# Mutating a helical minibinder against carboxymuconolactone decarboxylase

The starting design was an 89-residue, three-helix minibinder that laid its second helix across a bacterial carboxymuconolactone decarboxylase. All structures and binding effects here were computed, not measured.

Target sequence: MVRIAPVEEPFPPKIEALFARMVPPGLPPLRVLRTIARNRQMAHAMSEWMGYELSTSLSVDLRAREIVIGRTCALCGCEYQWGLHMAVWSERARLTGEQMRSIAHGSSADPCWCEPRDRLLVELAEQLHRDSDVDDRLWGELAGHFDEGQVLDLLALCGWYHTVSFIVRAARVEPEPGLTRFADVAVP

Starting design: GLEKLIKMLKKLIKMLEKVIEKGGEEEVEKVQIIHTGIMLIIRRMEKIIKKGDPSEEDVKEAKELIKEFYDLLEDNKDYIEKIDNNAKN

The predicted pose of the binder on its target:
């Protein structure tokens, strides 16, 4: 049962102004956004990071972004956010079905992670979720692929999607139609 | 039908991706938001088509998706026209 009800139409003027910055005209705002909008000032602050992470100013490419986001959301059990990202960006991020399955249900040890860079990204999300830290070996290997600014973006992305996952799961945000489901990628 | 609409939406997606690769920060943000909306419309249409035996509720949803698509085009027509003109180049 939903714990924090999303805002509903008709939206108050300040909420409409918030959504105008974040949602294309003619499309309904996602339930996660309508839930976050219950705290309008927090939603505004969150929208600034969302704009940055979706922009070309983000220091890592789309594939790296989506690997760490997807793995973080899956580890948090947040099917809503994992499914949104897989539905919208997996094809452009060039994630194979096996990689999507591994992100949802597997681990960095799965053979579908042929490229060292990608395997390290999956492992990064796993260590951060388990330990809230990165051990010296993984840190050293990441430094071979990413500069300090890129590592900061990767750390921030993992942290941010824990925040998103907490909100979605604890508030019991209901899934959107059209999202990819964990079961959609479980079939061999 | 719905399959023809999906093909048209996928062509628009490819044009949006070109703008994402070449546009400035402001254009990329708006194009990404439009891209997200269209991808979710496409995924919903695909789920309806894959059923193969649509229910009355599926037909209602398909009509709503068609309306959402045309509303998206009208509300963003300046960006759509810009993208369409650039896609042939």
């Amino acid at each position: 049962m939903v714990r924090i009800a999303p805002v509903e139409e008709p939206f108050p003027p300040k909420i409409e102004a918030l959504f105008a910055r974040m949602v294309p005209p003619g499309l309904p705002p996602l339930r996660v956004l309508r839930t976050i909008a219950r705290n309008r000032q927090m939603a505004h602050a969150m929208s600034e990071w969302m704009g940055y992470e979706l922009s070309t100013s983000l220091s890592v490419d789309l594939r790296a972004r989506e690997i760490v986001i997807g793995r973080t959301c899956a580890l948090c059990g947040c099917e809503y956010q994992w499914g949104l990202h897989m539905a919208v960006w997996s094809e452009r991020a060039r994630l194979t079905g096996e990689q999507m399955r591994s992100i949802a249900h597997g681990s960095s040890a799965d053979p579908c992670w042929c490229e060292p860079r990608d395997r390290l990204l999956v492992e990064l999300a796993e260590q951060l979720h388990r330990d809230s830290d990165v051990d010296d070996r993984l840190w050293g290997e990441l430094a071979g692929h990413f500069d300090e600014g890129q590592v900061l973006d990767l750390l921030a992305l993992c942290g941010w999607y824990h925040t998103v996952s907490f909100i979605v799961r604890a508030a019991r945000v209901e899934p959107e139609p059209g999202l990819t489901r964990f079961a959609d990628v479980a079939v061999p | 039908g719905l399959e023809k609409l999906i093909k048209m939406l996928k062509k628009l997606i490819k044009m949006l991706e070109k703008v994402i690769e070449k546009g400035g920060e402001e254009e990329v943000e708006k194009v990404q938001i439009i891209h997200t909306g269209i991808m979710l419309i496409i995924r919903r249409m695909e789920k309806i088509i894959k059923k193969g035996d649509p229910s009355e509720e599926d037909v209602k949803e398909a009509k709503e998706l068609i309306k959402e698509f045309y509303d998206l085009l009208e509300d963003n027509k300046d960006y759509i026209e810009k993208i369409d003109n650039n896609a042939k180049n």

Along helix 2, binder I33 and I34 rested against target P24, while binder H35, T36, M39 and L40 gathered around target V88. Farther along, binder R43 formed a salt bridge with target E91, and binder R44 and K47 reached the target's P177–L179 loop. Helices 1 and 3 touched the edges of the site.

## V28L/R43M

With V28L/R43M, the binder's predicted hold on the target loosened. On helix 2, V28 had only grazed target L54–T56, whereas R43 had paired with target E91 and hydrogen-bonded to the A87 backbone. Methionine can do neither, a plausible cost, but the variant could not be placed reliably. The starting design remained the incumbent.

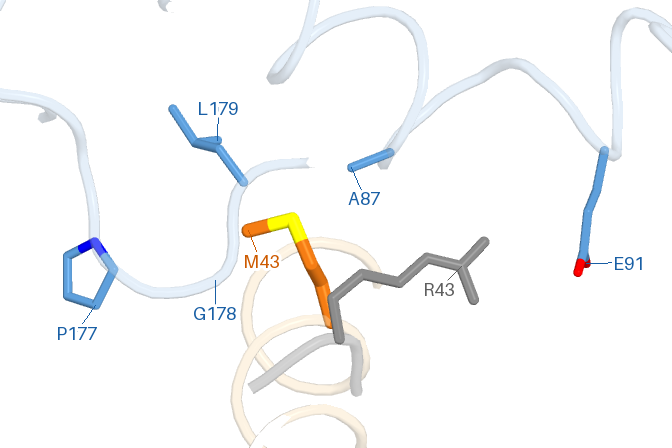
R43M, with the old side chain gray, the new one orange, and target residues including A87 and E91 blue. Here and below, any dashes link polar atoms that lie close in one sampled model; the description keeps to bonds found in a majority of the models.

## M39D/R44W

The M39D/R44W change hurt predicted binding and was dropped. These helix 2 positions had packed against target V88 and P177/G178, respectively. No dependable pose emerged, though a carboxylate beside valine and a bulky indole against the loop could each be unfavorable.

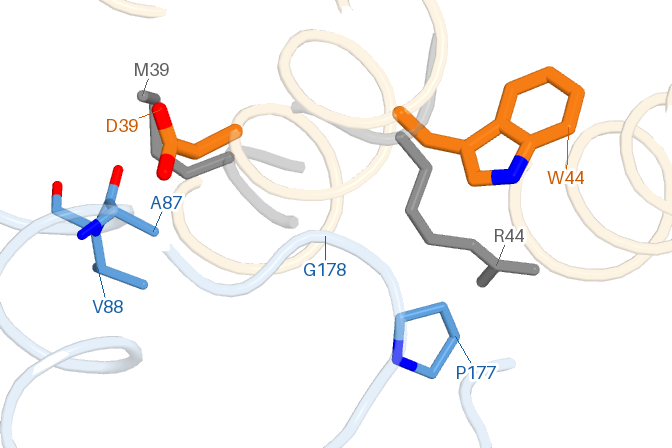
M39D/R44W laid onto the earlier pose, near target V88, P177 and G178.

## H35Y

With the incumbent as the baseline, H35Y raised predicted affinity and was kept. Histidine, midway along helix 2, had packed against target V88; tyrosine also reached W89 and R92. Its larger ring probably covered more of that target helix.

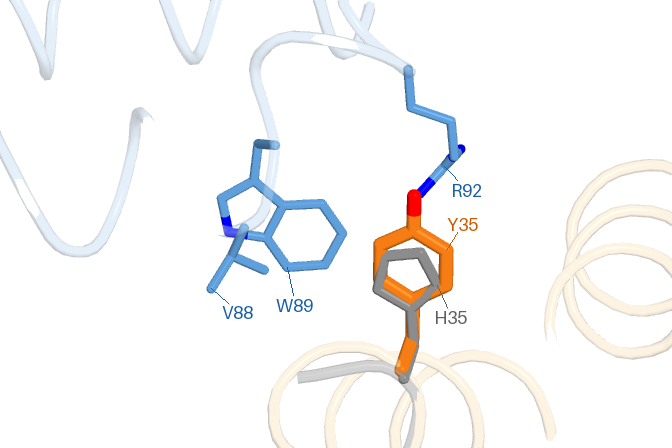
H35Y beside target V88, W89 and R92.

## I33L/Y35P

With I33L/Y35P, the modelled hold loosened sharply, and the pair was discarded. Binder I33 had lain against target M22–P24, and Y35 against target V88, W89 and R92; the new pose was uncertain. Proline is the likelier culprit, since it removes the aromatic ring and disrupts helical hydrogen bonding.

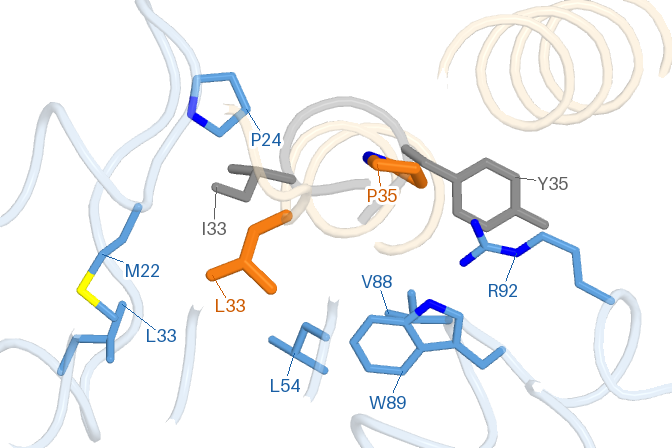
I33L/Y35P with target M22, P24, V88, W89 and R92.

## T36I/D71N

The T36I/D71N change helped predicted binding, and both mutations were carried forward. On helix 2, isoleucine kept threonine's contact with target V88 and added W89. On helix 3, position 71 lost its faint touch on target G26, while binder I20 left target R92. Replacing a hydroxyl with hydrocarbon beside a nonpolar patch plausibly helped, although T36I was not tested alone.

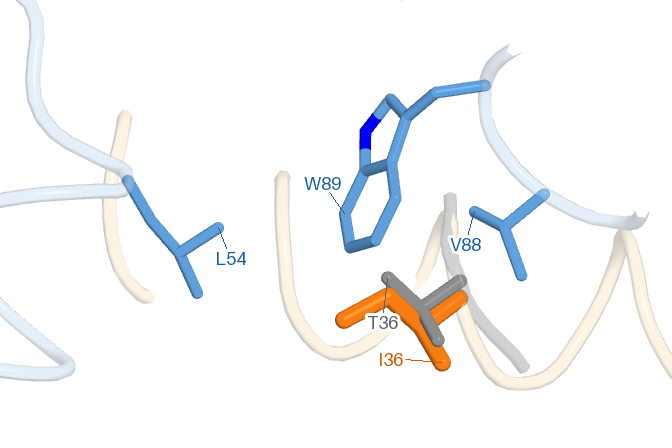
T36I among target L54, V88 and W89.

## N71H/D75E

Relative to the incumbent, N71H/D75E kept predicted affinity near baseline and was not adopted. On helix 3, H71 gained packing against target G26, while E75 stayed against target P25 but lost aspartate's hydrogen bond to the G26 backbone. The two effects may have cancelled.

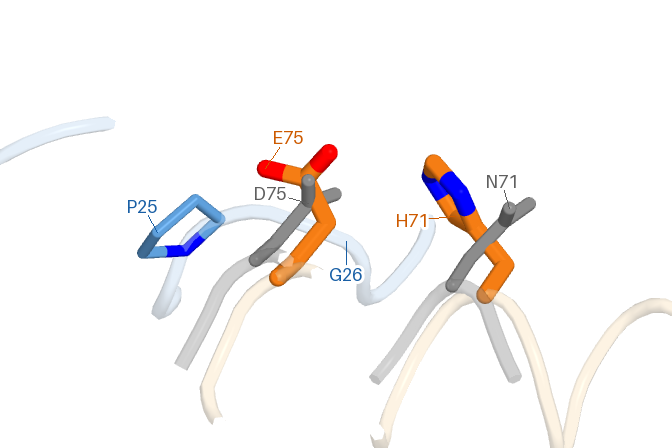
N71H/D75E beside target P25 and G26.

## I33L/R43K

With I33L/R43K, the predicted hold was essentially unchanged, so the incumbent stayed. Leucine retained target M22 and P24 but not V23. Lysine gave up the hydrogen bond to target A87 and the packing on G178, yet preserved the E91 salt bridge, suggesting that positive charge mattered most at binder position 43.

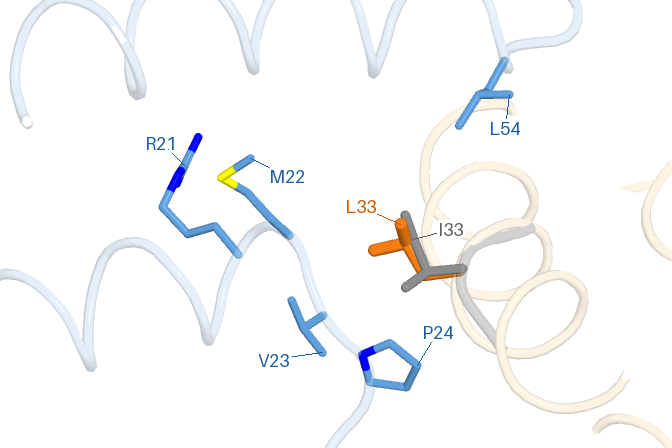
I33L near target M22, V23 and P24.

## E17Y/D75Y

The E17Y/D75Y change was about neutral for predicted binding and was set aside. Y17, on helix 1, leaned on target R92 as glutamate had. Binder Y75 traded a hydrogen bond to target G26 for packing. Binder Y35 also gained a hydrogen bond to the target's V88 backbone, without evident net benefit.

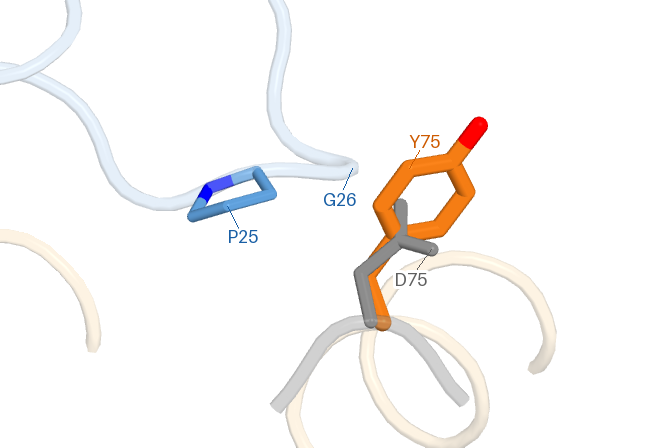
D75Y next to target P25 and G26.

## Y35L/K47I

Against the incumbent, Y35L/K47I greatly lowered predicted affinity and was rejected. Leucine lost tyrosine's packing on target V88 and merely brushed R92. Isoleucine, late in helix 2, could not replace lysine's hydrogen bond to the target's L179 backbone. Binder R43 gained a hydrogen bond to target T180 but lost its bonds to A87 and E91. Either mutation could have contributed.

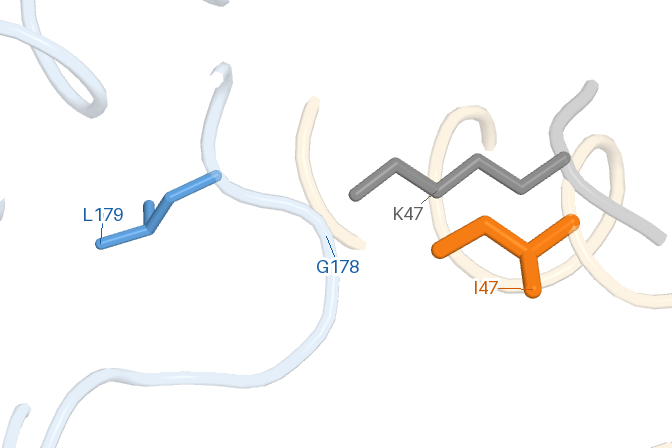
K47I beside target G178 and L179.

## E25Y/E29D

With E25Y/E29D, the computed hold stayed about the same, and neither mutation was kept. Tyrosine lost glutamate's hydrogen bond to target S57, and the shorter aspartate scarcely reached target G51. These contacts early in helix 2 apparently contributed little.

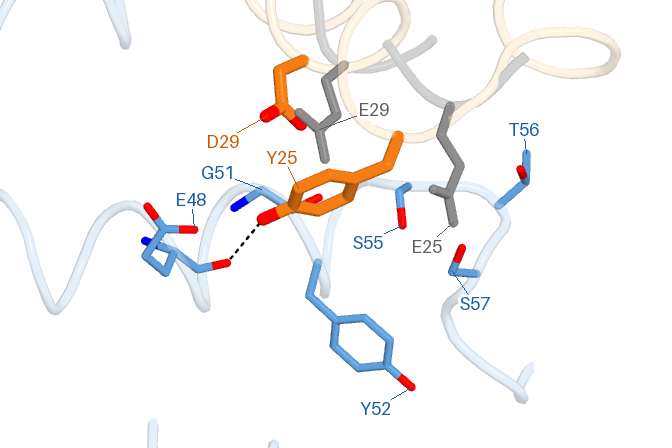
E25Y/E29D with target residues including G51 and S57.

## L40I/R44W

The L40I/R44W change hurt predicted binding, leaving the incumbent in place. Binder I40 kept target L84 but exchanged V88 for L179, while tryptophan covered target P177/G178 as arginine had. Elsewhere, binder K47 and F69 gained contacts, but Q32 lost packing on target L54 and binder N76 lost a hydrogen bond to target P25. Altered shape at 40 or lost charge at 44 could be responsible.

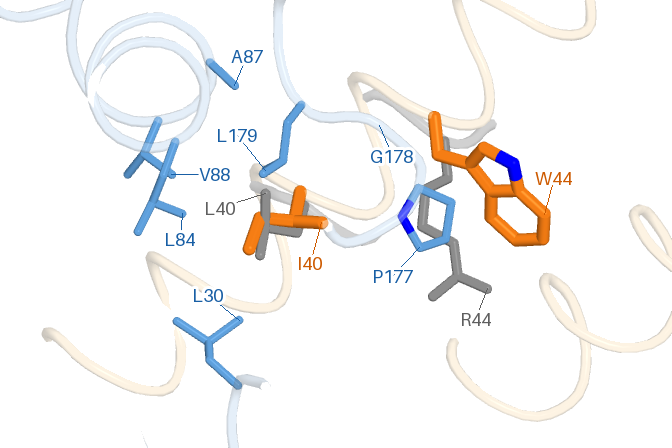
L40I/R44W near target L84, V88 and P177–L179.

## I33K/E68Q

Compared with the incumbent, I33K/E68Q raised predicted affinity, and both were retained. Lysine preserved the packing on target M22–P24 and added a hydrogen bond to the A20 backbone; a long aliphatic chain with a polar tip seems suited to that spot. Q68, on helix 3, newly met target L27 and P28, so the credit cannot be assigned. Binder L40 and K47 also gained target L30 and D184, respectively, while binder E29 and I34 lost packing.

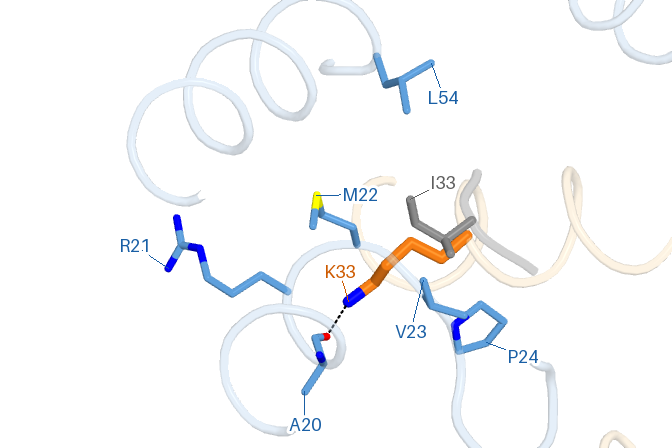
I33K alongside target A20–P24 and L54.

## K47E/N76I

With K47E/N76I, the predicted hold loosened, and the pair was dropped. Glutamate hydrogen-bonded to target G178 but lost lysine's bond to L179 and salt bridge with D184. On helix 3, I76 lost asparagine's hydrogen bond to target P25. Binder R43 again parted from target E91. Reversing the charge near an aspartate probably contributed.

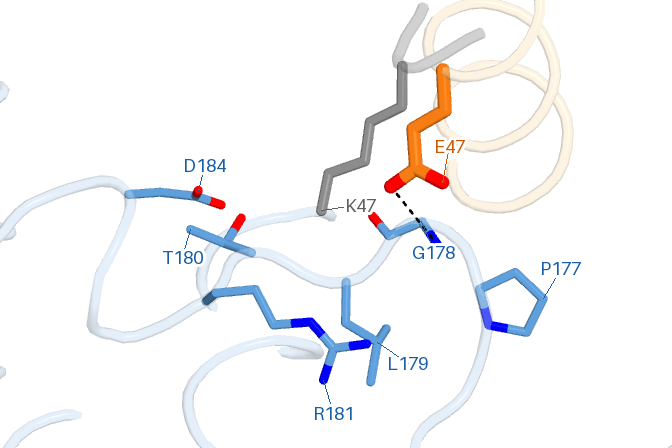
K47E near target G178, L179 and D184.

## E17L

The E17L change was roughly neutral for predicted binding and was not kept. Leucine packed against target R92, as glutamate and tyrosine had, suggesting that this helix 1 position did not need a negative charge.

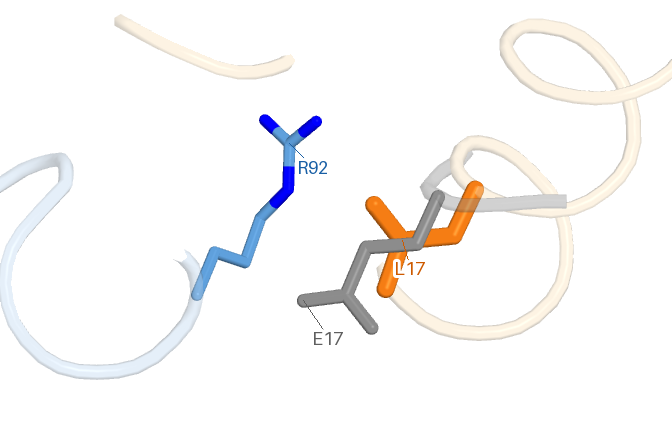
E17L beside target R92.

## R44I

With the incumbent as the baseline, R44I lowered predicted affinity, so arginine stayed. Isoleucine touched target P177 but not G178, and binder L40 and N71 lost target L30 and G26, respectively. Both designs with tryptophan here had also fallen behind, so arginine's flexible reach or charge may matter more than bulk.

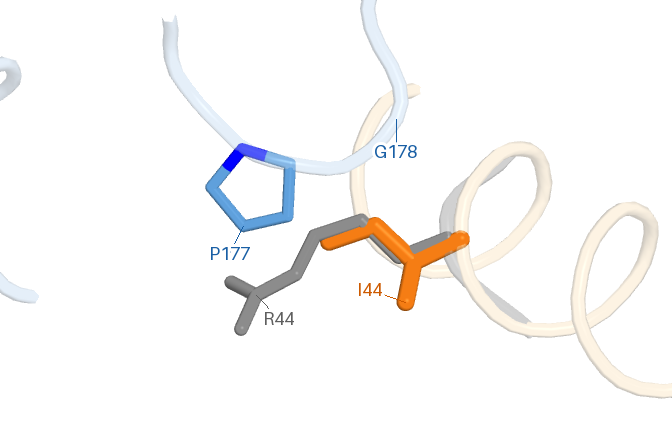
R44I next to target P177 and G178.

## I41K/D75K

With I41K/D75K, the predicted hold tightened, and both mutations were kept. Position 41, on helix 2, only skimmed target L27 before and after, while K75 gave up aspartate's contacts with target P25 and G26. The binder shifted: its L12, E29 and Q32 gained packing on target L27, G51 and W89, respectively. Binder E17 left target R92, and binder Q32 and K33 lost their hydrogen bonds to target L54 and A20. The new lysines' own contacts do not explain the gain.

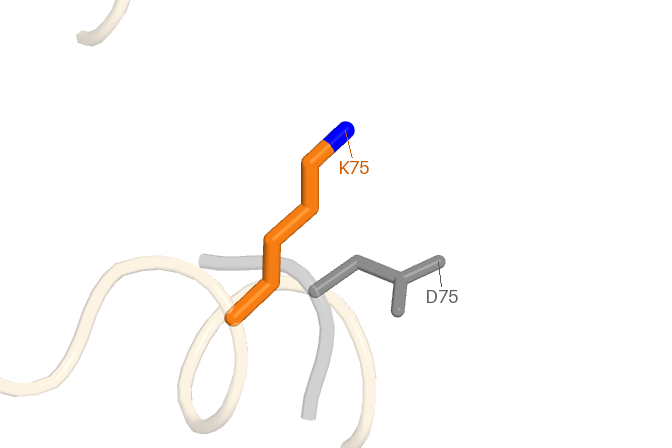
D75K, with the old binder laid onto the new pose and no target residue close enough to draw.

## The final design and what the target wants

The best design carried H35Y/T36I/D71N/I33K/E68Q/I41K/D75K. It was predicted to bind far better than the start, with a confidently modelled interface.

Final sequence: GLEKLIKMLKKLIKMLEKVIEKGGEEEVEKVQKIYIGIMLKIRRMEKIIKKGDPSEEDVKEAKELIKQFYNLLEKNKDYIEKIDNNAKN

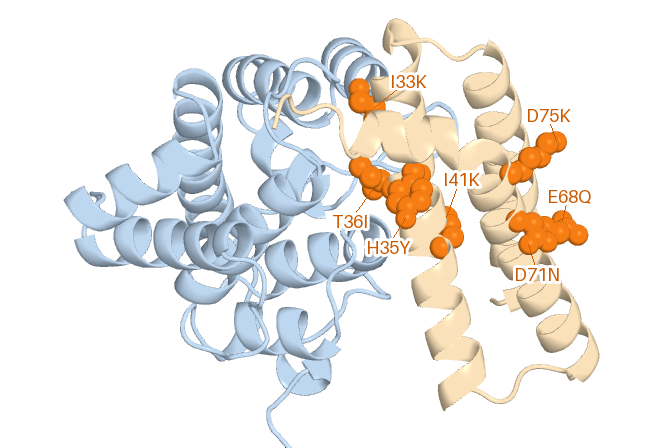
The final complex, with the target pale blue, the binder pale orange and side chains changed from the start as orange spheres.

The predictions favored a helix presenting a nonpolar face to target V88 and W89: tyrosine at binder position 35, supported by isoleucine at 36, methionine at 39 and leucine at 40. Of these, only the tyrosine's benefit was isolated. They also favored long, basic side chains farther along: arginine or lysine at 43 for target E91, and arginine at 44 and lysine at 47 for the target's P177–L179 loop. Binder position 33 suited a chain that packs on target M22 and P24, with lysine adding a backbone hydrogen bond.

Binder positions 17, 25 and 29 appeared tolerant. In the final pose, binder Y70, E81 and D84 also engaged target E91, R94 and R92, respectively, but were never varied. The predictions, mostly from paired mutations, argued against proline or leucine at 35, acids at 39 or 47, and hydrophobic replacements at 43, 44 or 47.